Recognition of L-rhamnose mutarotase by a designed nanobody

The target is L-rhamnose mutarotase from Pseudomonadota, an enzyme that interconverts the alpha and beta forms of L-rhamnose. The site spans helices and adjoining loops, where exposed methionines lie among charged side chains.

Target sequence: MKRFGFSIEVVNDAALEMYKEMHKQVPQEISGDKGALKKIGLQRMSIYLLPNNTLFMQIEANDDFDPLRDFTYALSLHPVVKEWDDKMHGKDNPLLRRSPNNNTELNWLRLEQVYDWSITEIANVS

The binder is a nanobody of 114 residues, with this starting sequence: QVQLVESGGGLVQAGGSLRLSCAASGSNLAGGIWGWYRQAPGKQRELVAAIFPDGRTAYADSVKGRFTLSRDNAKNTVYLQMNSLKPEDTAVYYCNVFLVRDYWGQGTQVTVSS

Computed backbone of the complex, before any changes:
């Protein structure tokens, strides 16, 4: 199991409220039992609001997961997935804005993990 | 066959007011998020106002206190009242409804002269 953290900025307060509302009812083609998130090997996704209109996303994924490869692949799985991504990150009208520190091809800034503990490691004392 | 039709744009002096309307036809969009975006020349479209299914509204900081979004569900229409207009409000204003996907109007020009 791999764990990743990311951050991104929301473009303004209206975009933040739109983002929150859209996540009350994520399309089944994304989050459903046959949806893109499951198909690319995600096990969990949590998104938190930080100060200054910043979002933090934490994911848990299969051991072979690669964020750039697999989030890119997800866009090909259904038109609804691509349309959702365009609303978030598209050139014309995005709700989200890349961090100026993000030098990668990912839209979200990948964060450094500084600590990782899980209940499954409790048995490995010594 | 969903159509969104904006109206009410035009030329107005700084400090003036305009009221934009957006009427939907061809489908029931009552459960959607209705909003107004604007696009100034050379810029991306910016969401400036949204009204949610529960009637709550949200605004970009640049228009808070000057713009008011309201909805008439019986007429399948939203209204954007724009007061205290400034030259920087000059843009094409687009009606948008998000319900599973985006639906867009053709846009209406608002020009605020100094």
């Amino acid at each position: 199991m791999k764990r990743f953290g990311f951050s991104i900025e929301v473009v303004n307060d209206a975009a933040l409220e739109m983002y929150k509302e859209m996540h009350k009812q994520v399309p089944q083609e994304i989050s459903g039992d046959k949806g893109a998130l499951k198909k690319i090997g995600l096990q969990r996704m949590s998104i938190y609001l930080l100060p200054n209109n910043t979002l933090f996303m934490q994911i848990e994924a299969n051991d072979d997961f690669d964020p750039l490869r697999d989030f890119t692949y997800a866009l090909s799985l259904h038109p609804v997935v691509k349309e959702w991504d365009d609303k978030m990150h598209g050139k014309d009208n995005p709700l989200l804005r890349r961090s100026p520190n993000n030098n990668t091809e990912l839209n979200w800034l990948r964060l450094e993990q500084v600590y990782d503990w899980s209940i499954t490691e409790i048995a490995n004392v010594s | 066959q969903v159509q969104l039709v904006e109206s009410g744009g035009g030329l107005v002096q700084a400090g003036g007011s305009l009221r934009l309307s957006c009427a939907a036809s061809g489908s029931n969009l009552a459960g959607g998020i209705w909003g107004w975006y604007r696009q100034a020349p050379g810029k991306q479209r910016e969401l400036v106002a949204a009204i949610f299914p529960d009637g709550r509204t949200a605004y970009a900081d640049s228009v808070k206190g000057r713009f008011t979004l309201s909805r008439d569900n019986a007429k399948n229409t939203v209204y954007l009242q724009m007061n205290s207009l400034k030259p920087e409000d000059t843009a094409v204003y687009y009606c948008n409804v998000f319900l599973v996907r985006d639906y867009w109007g053709q846009g209406t020009q608002v020009t605020v002269s100094s």

Numbering runs sequentially along each chain and follows no antibody scheme. Every structure and outcome here is computed, and none comes from a binding measurement.

In the starting complex, binder Ile33 in CDR1 and Phe52 in CDR2 rest against target Met18, while Phe98 in CDR3 meets target Met22. Binder Arg56 pairs with target Glu17 and Glu21, and binder Asp102 with target Lys87. The binder's framework also reaches the target loop from Lys91 to Pro94. This design is the first running best, and each new design is made from the running best of the moment.

If the binder is given p.Phe98Asp, it is predicted to bind the target far worse. The CDR3 ring that lies against target Met22 gives way to a short carboxylate, and the binder can no longer be placed reliably. A charge is presumably a poor partner for the nonpolar methionine.

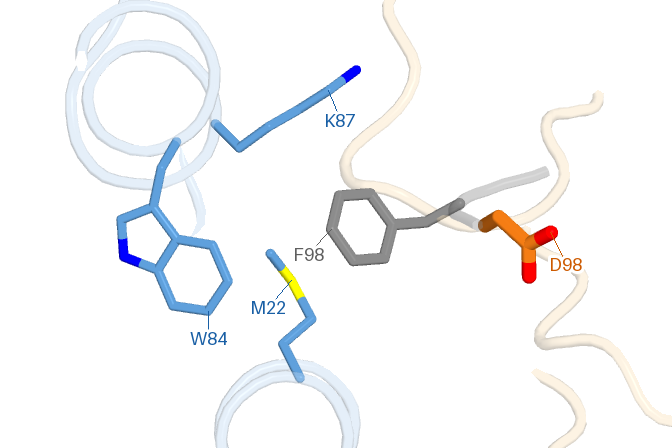
The p.Phe98Asp mutation, with the old side chain in gray, the new one in orange, and target Met22, Trp84 and Lys87 in blue. Each close-up shows one of several predicted models, with close polar atoms joined by dashes; the description keeps to bonds found in a majority of the models.

For p.Phe98Met, the prediction is a large impairment. Methionine keeps the position hydrophobic, yet no dependable binding arrangement emerges. This suggests that the surface at target Met22 needs shape as well as nonpolar character, which a flat, rigid ring supplies better than a flexible chain.

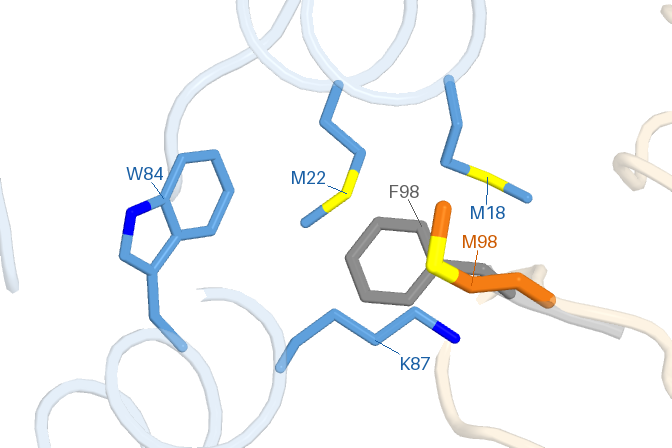
The p.Phe98Met mutation with target Met18, Met22, Trp84 and Lys87.

The next design models p.Arg56Lys in CDR2, and it appears to impair predicted binding severely. Arginine forms salt bridges with target Glu17 and Glu21 despite the nearby positive charge of target Lys24, whereas lysine finds no lasting partner. Elsewhere, binder Asp102 gains a hydrogen bond to target Asn93, and binder Arg45 loses its backbone hydrogen bond with target Asp92. Since the charge is unchanged, the broad guanidinium group is probably what lets arginine span the glutamates.

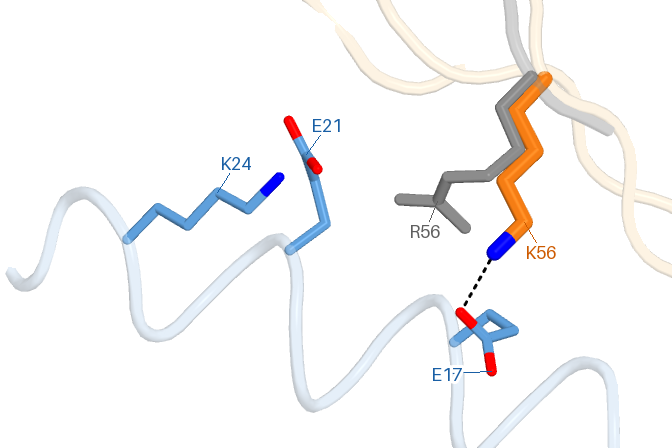
The p.Arg56Lys mutation with target Glu17, Glu21 and Lys24.

With p.Ile33Leu in CDR1, the binder is predicted to grip the target better. Leucine keeps the contacts with target Met18 and Glu21 and adds Met22, perhaps because its branch lies farther from the backbone. Binder Asn96 and Asp102 gain hydrogen bonds to target Lys87 and Asn93 respectively, and binder Arg101 meets target Glu83, although the backbone bond of binder Arg45 is lost. This design becomes the running best.

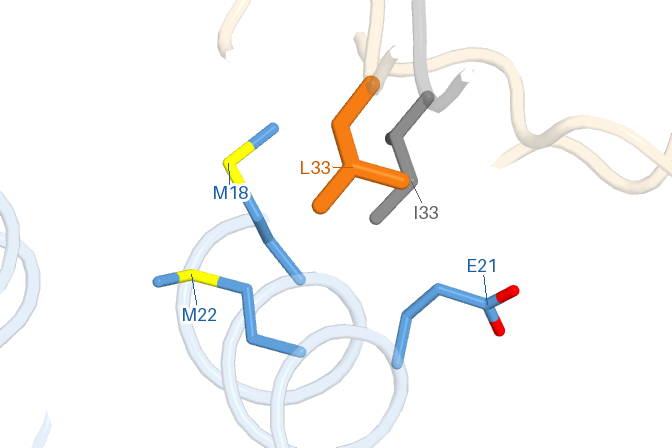
The p.Ile33Leu mutation with target Met18, Glu21 and Met22.

When p.Phe98Asp is made on this new background, computed affinity falls far below that of the running best. The phenylalanine here touches target Lys87 as well as Met22, and with aspartate the binder again has no trustworthy placement. Binder Leu33 apparently cannot make up for the missing ring.

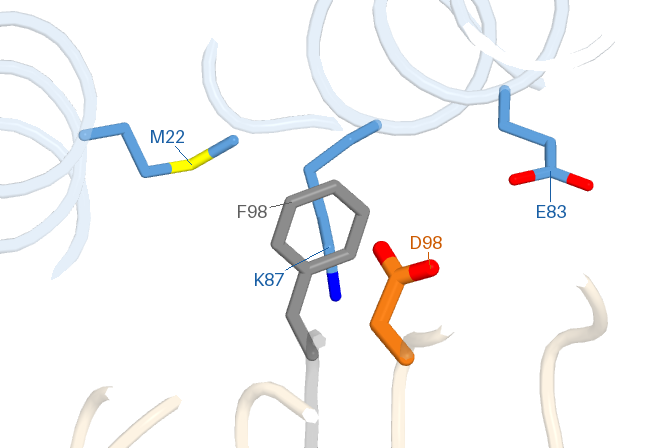
The p.Phe98Asp mutation with target Met22, Glu83 and Lys87.

The thing to know about p.Phe98Tyr is that it leaves the predicted interaction about as strong as before. Tyrosine lies against target Met22 and Lys87 just as phenylalanine does, while binder Asp102 loses its hydrogen bond to target Asn93. The ring seems to do the work, with no evident benefit from the hydroxyl, and the running best keeps Phe98.

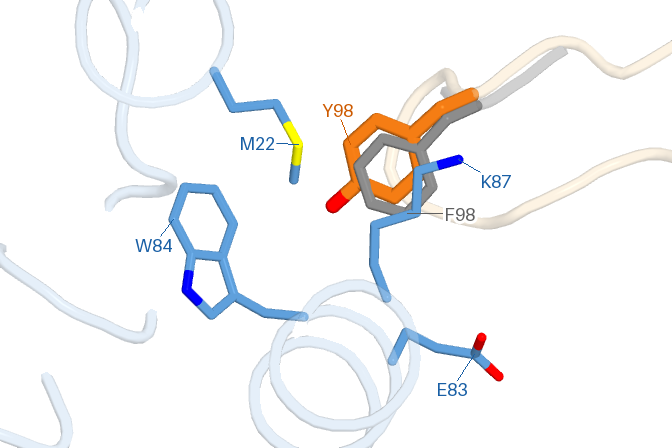
The p.Phe98Tyr mutation with target Met22, Glu83, Trp84 and Lys87.

Given p.Asp102Arg in CDR3, the binder is expected to bind much more weakly. Aspartate makes a salt bridge with target Lys87 and a hydrogen bond to target Asn93, but the arginine design yields no reliable complex. Reversing the charge plausibly turns attraction to the lysine into repulsion.

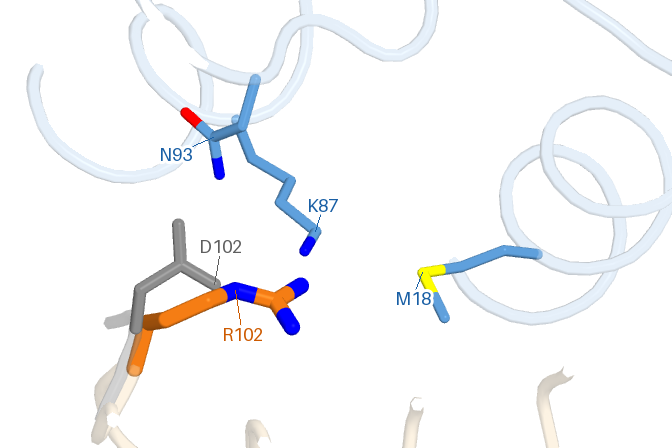
The p.Asp102Arg mutation laid onto the earlier design's pose, with target Met18, Lys87 and Asn93.

The p.Phe98Leu mutation is modeled as a probable impairment. Leucine still touches target Met22 but no longer Lys87. Binder Leu33, Leu47 and Arg101 also lose contact with target Met22, Ala15 and Glu83 respectively, while binder Lys64 settles against target Asp13. A smaller aliphatic group appears to fill only part of the space that the ring covers.

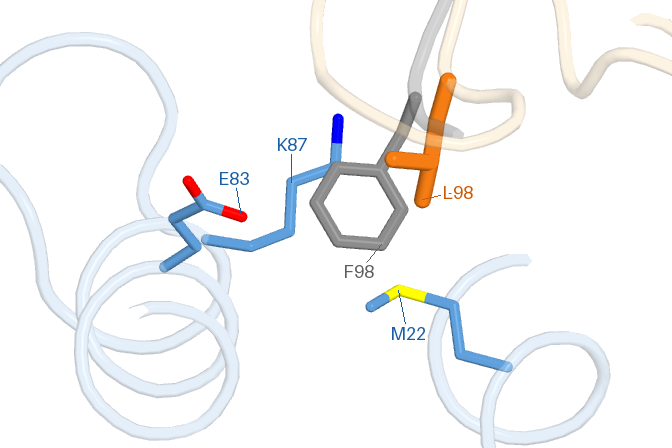
The p.Phe98Leu mutation with target Met22, Glu83 and Lys87.

Modeled next is p.Phe52His in CDR2, which appears to weaken binding greatly. Phenylalanine lies across target Glu17, Met18 and Glu21, and with histidine the binder's position becomes uncertain. The smaller, more polar ring may be a poor cover for the methionine and the methylene groups of the glutamates.

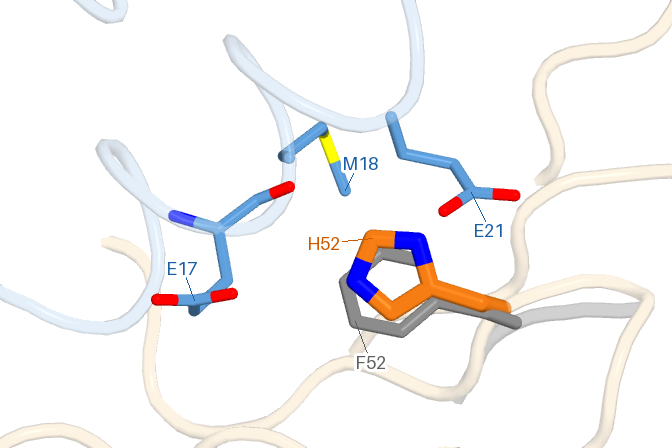
The p.Phe52His mutation laid onto the earlier design's pose, with target Glu17, Met18 and Glu21.

With p.Phe98Trp/p.Arg101Lys, both in CDR3, the binder is expected to hold the target more tightly. Tryptophan retains target Met22 and Lys87 and extends to Glu83 and Trp84, while lysine touches target Glu83 as arginine does. Binder Val100 now meets target Val80, and binder Arg45 recovers its backbone bond with target Asp92. The wider reach of the indole is a plausible explanation, but neither mutation is tested alone, so the gain belongs to the pair. Both enter the running best.

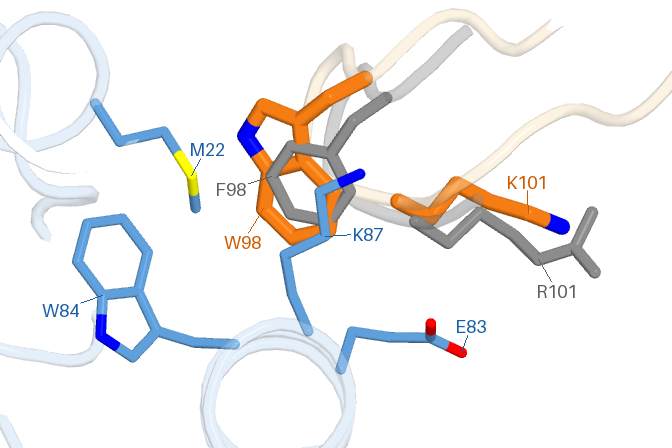
The p.Phe98Trp/p.Arg101Lys mutations with target Met22, Glu83, Trp84 and Lys87.

For p.Ala58Tyr/p.Trp98Pro, predicted affinity is sharply diminished relative to the running best. Beforehand, Ala58 in the binder's CDR2 touches target Glu17 and binder Trp98 spans the patch around target Met22; afterward, no credible complex is found. Proline removes the ring and constrains the backbone, and tyrosine may crowd a small space, but their effects cannot be separated.

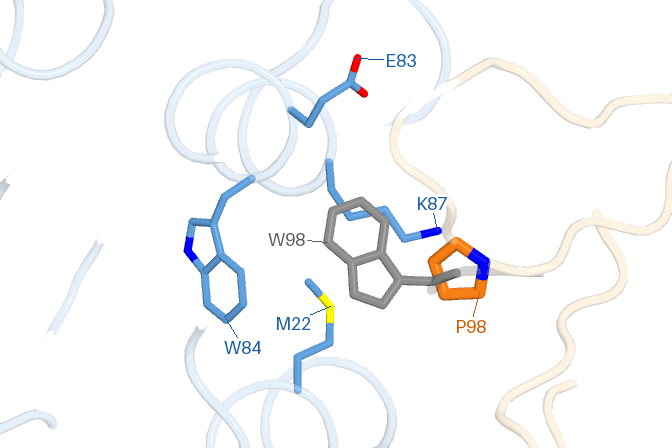
The p.Trp98Pro mutation laid onto the earlier design's pose, with target Met22, Glu83, Trp84 and Lys87.

The main point about p.Val100Arg in CDR3 is that it strengthens the modeled interaction. A nonpolar contact with target Val80 is exchanged for a salt bridge with target Glu29. The long, positive side chain seems to exploit a carboxylate that valine cannot pair with. Arg100 is carried forward in the running best.

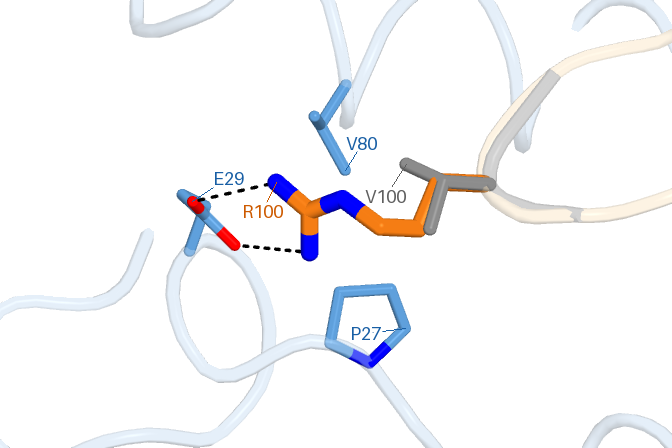
The p.Val100Arg mutation with target Pro27, Glu29 and Val80.

If the binder receives p.Phe52Gln, it is predicted to bind worse. Glutamine keeps the contact with target Glu21 but gives up Glu17 and Met18, which suggests that a polar chain cannot replace the phenyl face. Binder Leu47 and Asp102 regain target Ala15 and Asn93 respectively, while binder Arg45 no longer rests against that asparagine.

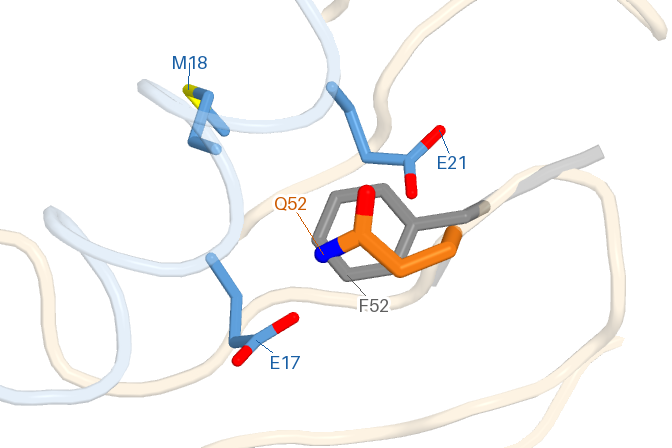
The p.Phe52Gln mutation with target Glu17, Met18 and Glu21.

For p.Trp98Val, the forecast is a severe impairment. Valine only grazes target Met22 and Lys87 and leaves Glu83 and Trp84 untouched, and binder Lys101 also parts from target Glu83. A short hydrophobic group apparently cannot bridge these target residues as the indole does.

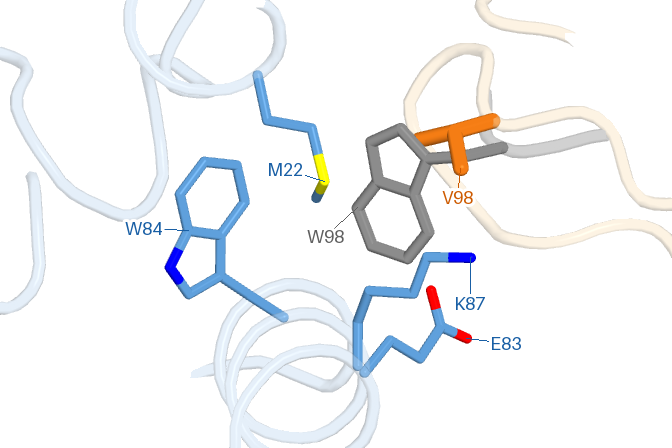
The p.Trp98Val mutation with target Met22, Glu83, Trp84 and Lys87.

Another design models p.Leu33Val, and it appears to impair computed binding. Valine reaches target Met18 but not Glu21 or Met22. Binder Trp98 picks up a contact with target Met18 as binder Leu47 loses one. Valine and isoleucine both branch next to the backbone and both fare worse than leucine, so bulk farther out probably suits this position.

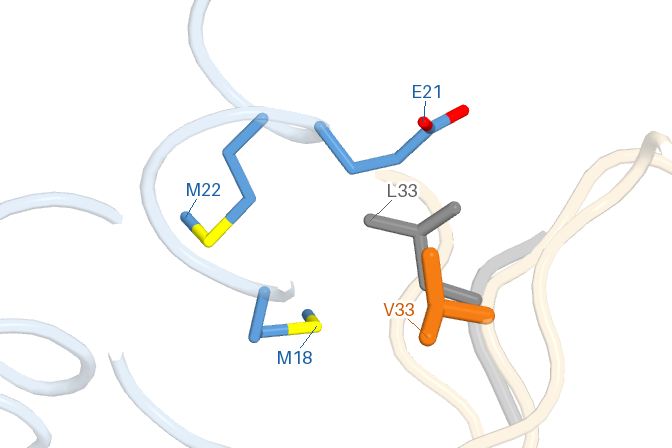
The p.Leu33Val mutation with target Met18, Glu21 and Met22.

With p.Asn96Tyr in CDR3, the binder's predicted grip is weaker. Tyrosine preserves the hydrogen bond to target Lys87 and adds close contact with that lysine and target Met18. Farther along the loop, however, binder Trp98 gains target Gln25 but loses Glu83, binder Lys101 also loses target Glu83, and the salt bridge from binder Arg100 to target Glu29 breaks. The larger residue may shift CDR3 at a cost that exceeds the local gain.

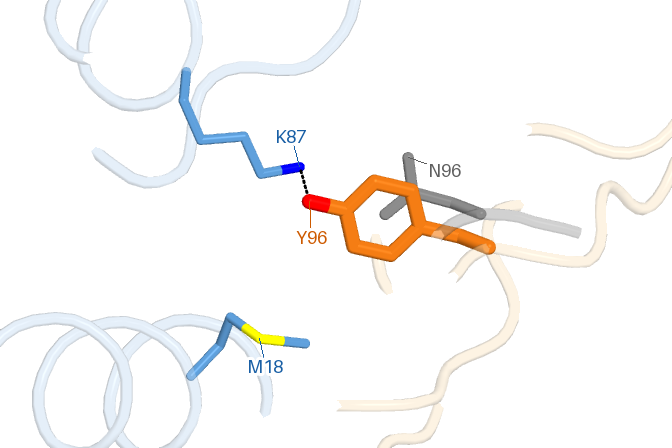
The p.Asn96Tyr mutation with target Met18 and Lys87.

For p.Ala58Thr/p.Arg100Gly, computed affinity is lower than that of the running best. Threonine keeps target Glu17 and adds Ala14, whereas glycine forfeits the salt bridge with target Glu29 and merely brushes Glu83. Binder Asp102 gains a hydrogen bond to target Asn93, and binder Ala60 loses contact with target Asn12. The missing charge pair is a likely cause, though a cost from threonine cannot be excluded.

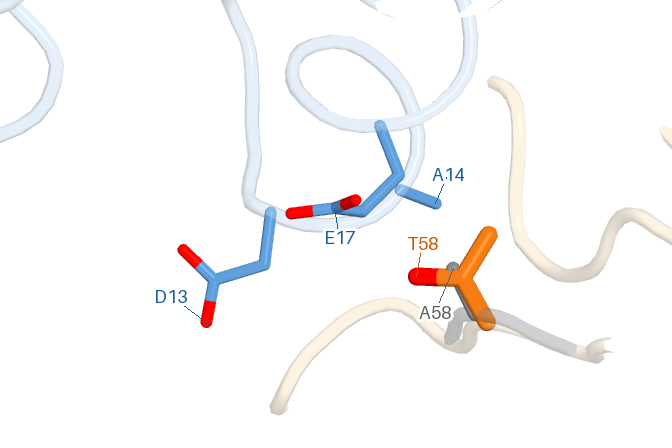
The p.Ala58Thr mutation with target Asp13, Ala14 and Glu17.

The thing to know about p.Phe52Tyr is that it weakens the predicted interaction. Tyrosine keeps the contacts with target Glu17, Met18 and Glu21 and adds a hydrogen bond to the Met18 backbone, while binder Leu47 gains target Ala15. These contacts do not explain the decline, although the cost of stripping water from the hydroxyl is one possibility.

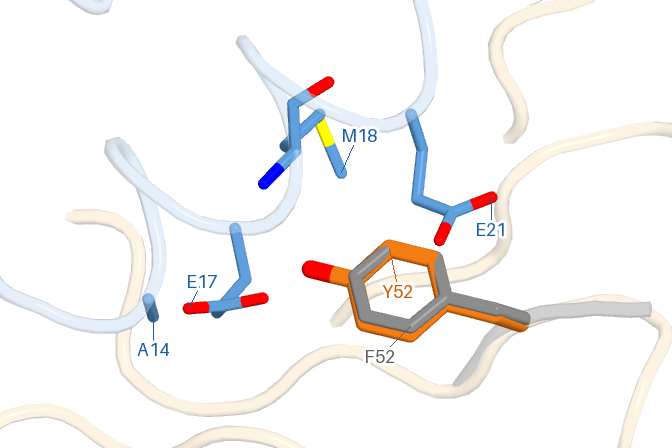
The p.Phe52Tyr mutation with target Ala14, Glu17, Met18 and Glu21.

The best design overall carries p.Ile33Leu/p.Phe98Trp/p.Val100Arg/p.Arg101Lys. It is predicted to bind far better than the starting nanobody, and its interface is modeled with confidence.

Final sequence: QVQLVESGGGLVQAGGSLRLSCAASGSNLAGGLWGWYRQAPGKQRELVAAIFPDGRTAYADSVKGRFTLSRDNAKNTVYLQMNSLKPEDTAVYYCNVWLRKDYWGQGTQVTVSS

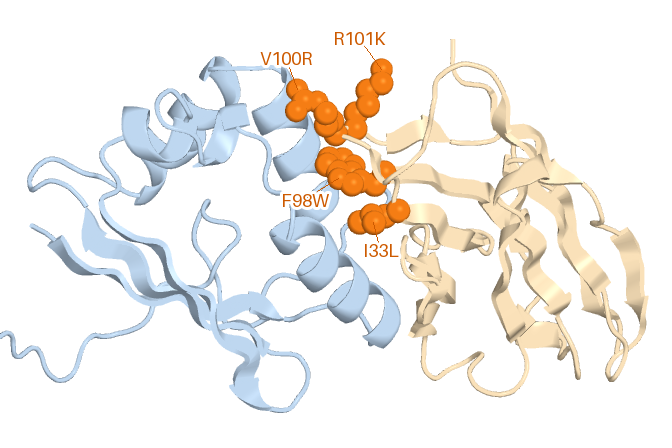
The whole final complex, with the target in pale blue, the binder in pale orange and the side chains that differ from the start as orange spheres.

Against this target, the predictions favor a well-fitted nonpolar cover over Met18 and Met22, supplied by binder positions 33, 52 and 98. Position 33 does best with leucine, and position 52 with phenylalanine, which outperforms histidine, glutamine and even tyrosine. Position 98 calls for an aromatic ring: phenylalanine and tyrosine are comparable, and tryptophan, introduced alongside Lys101, reaches the widest surface.

Around that center, the predictions favor complementary charges, with binder Arg56 facing target Glu17 and Glu21, binder Arg100 facing target Glu29, and binder Asp102 facing target Lys87, to which the compact binder Asn96 also hydrogen-bonds. The framework contacts persist, but no mutation tests their importance. The binder changes to avoid are a nonaromatic residue at 98, a more polar one at 52, a beta-branched one at 33, lysine at 56, a reversed charge at 102, and a bulky ring at 96, where added local contact comes with losses along the rest of the loop.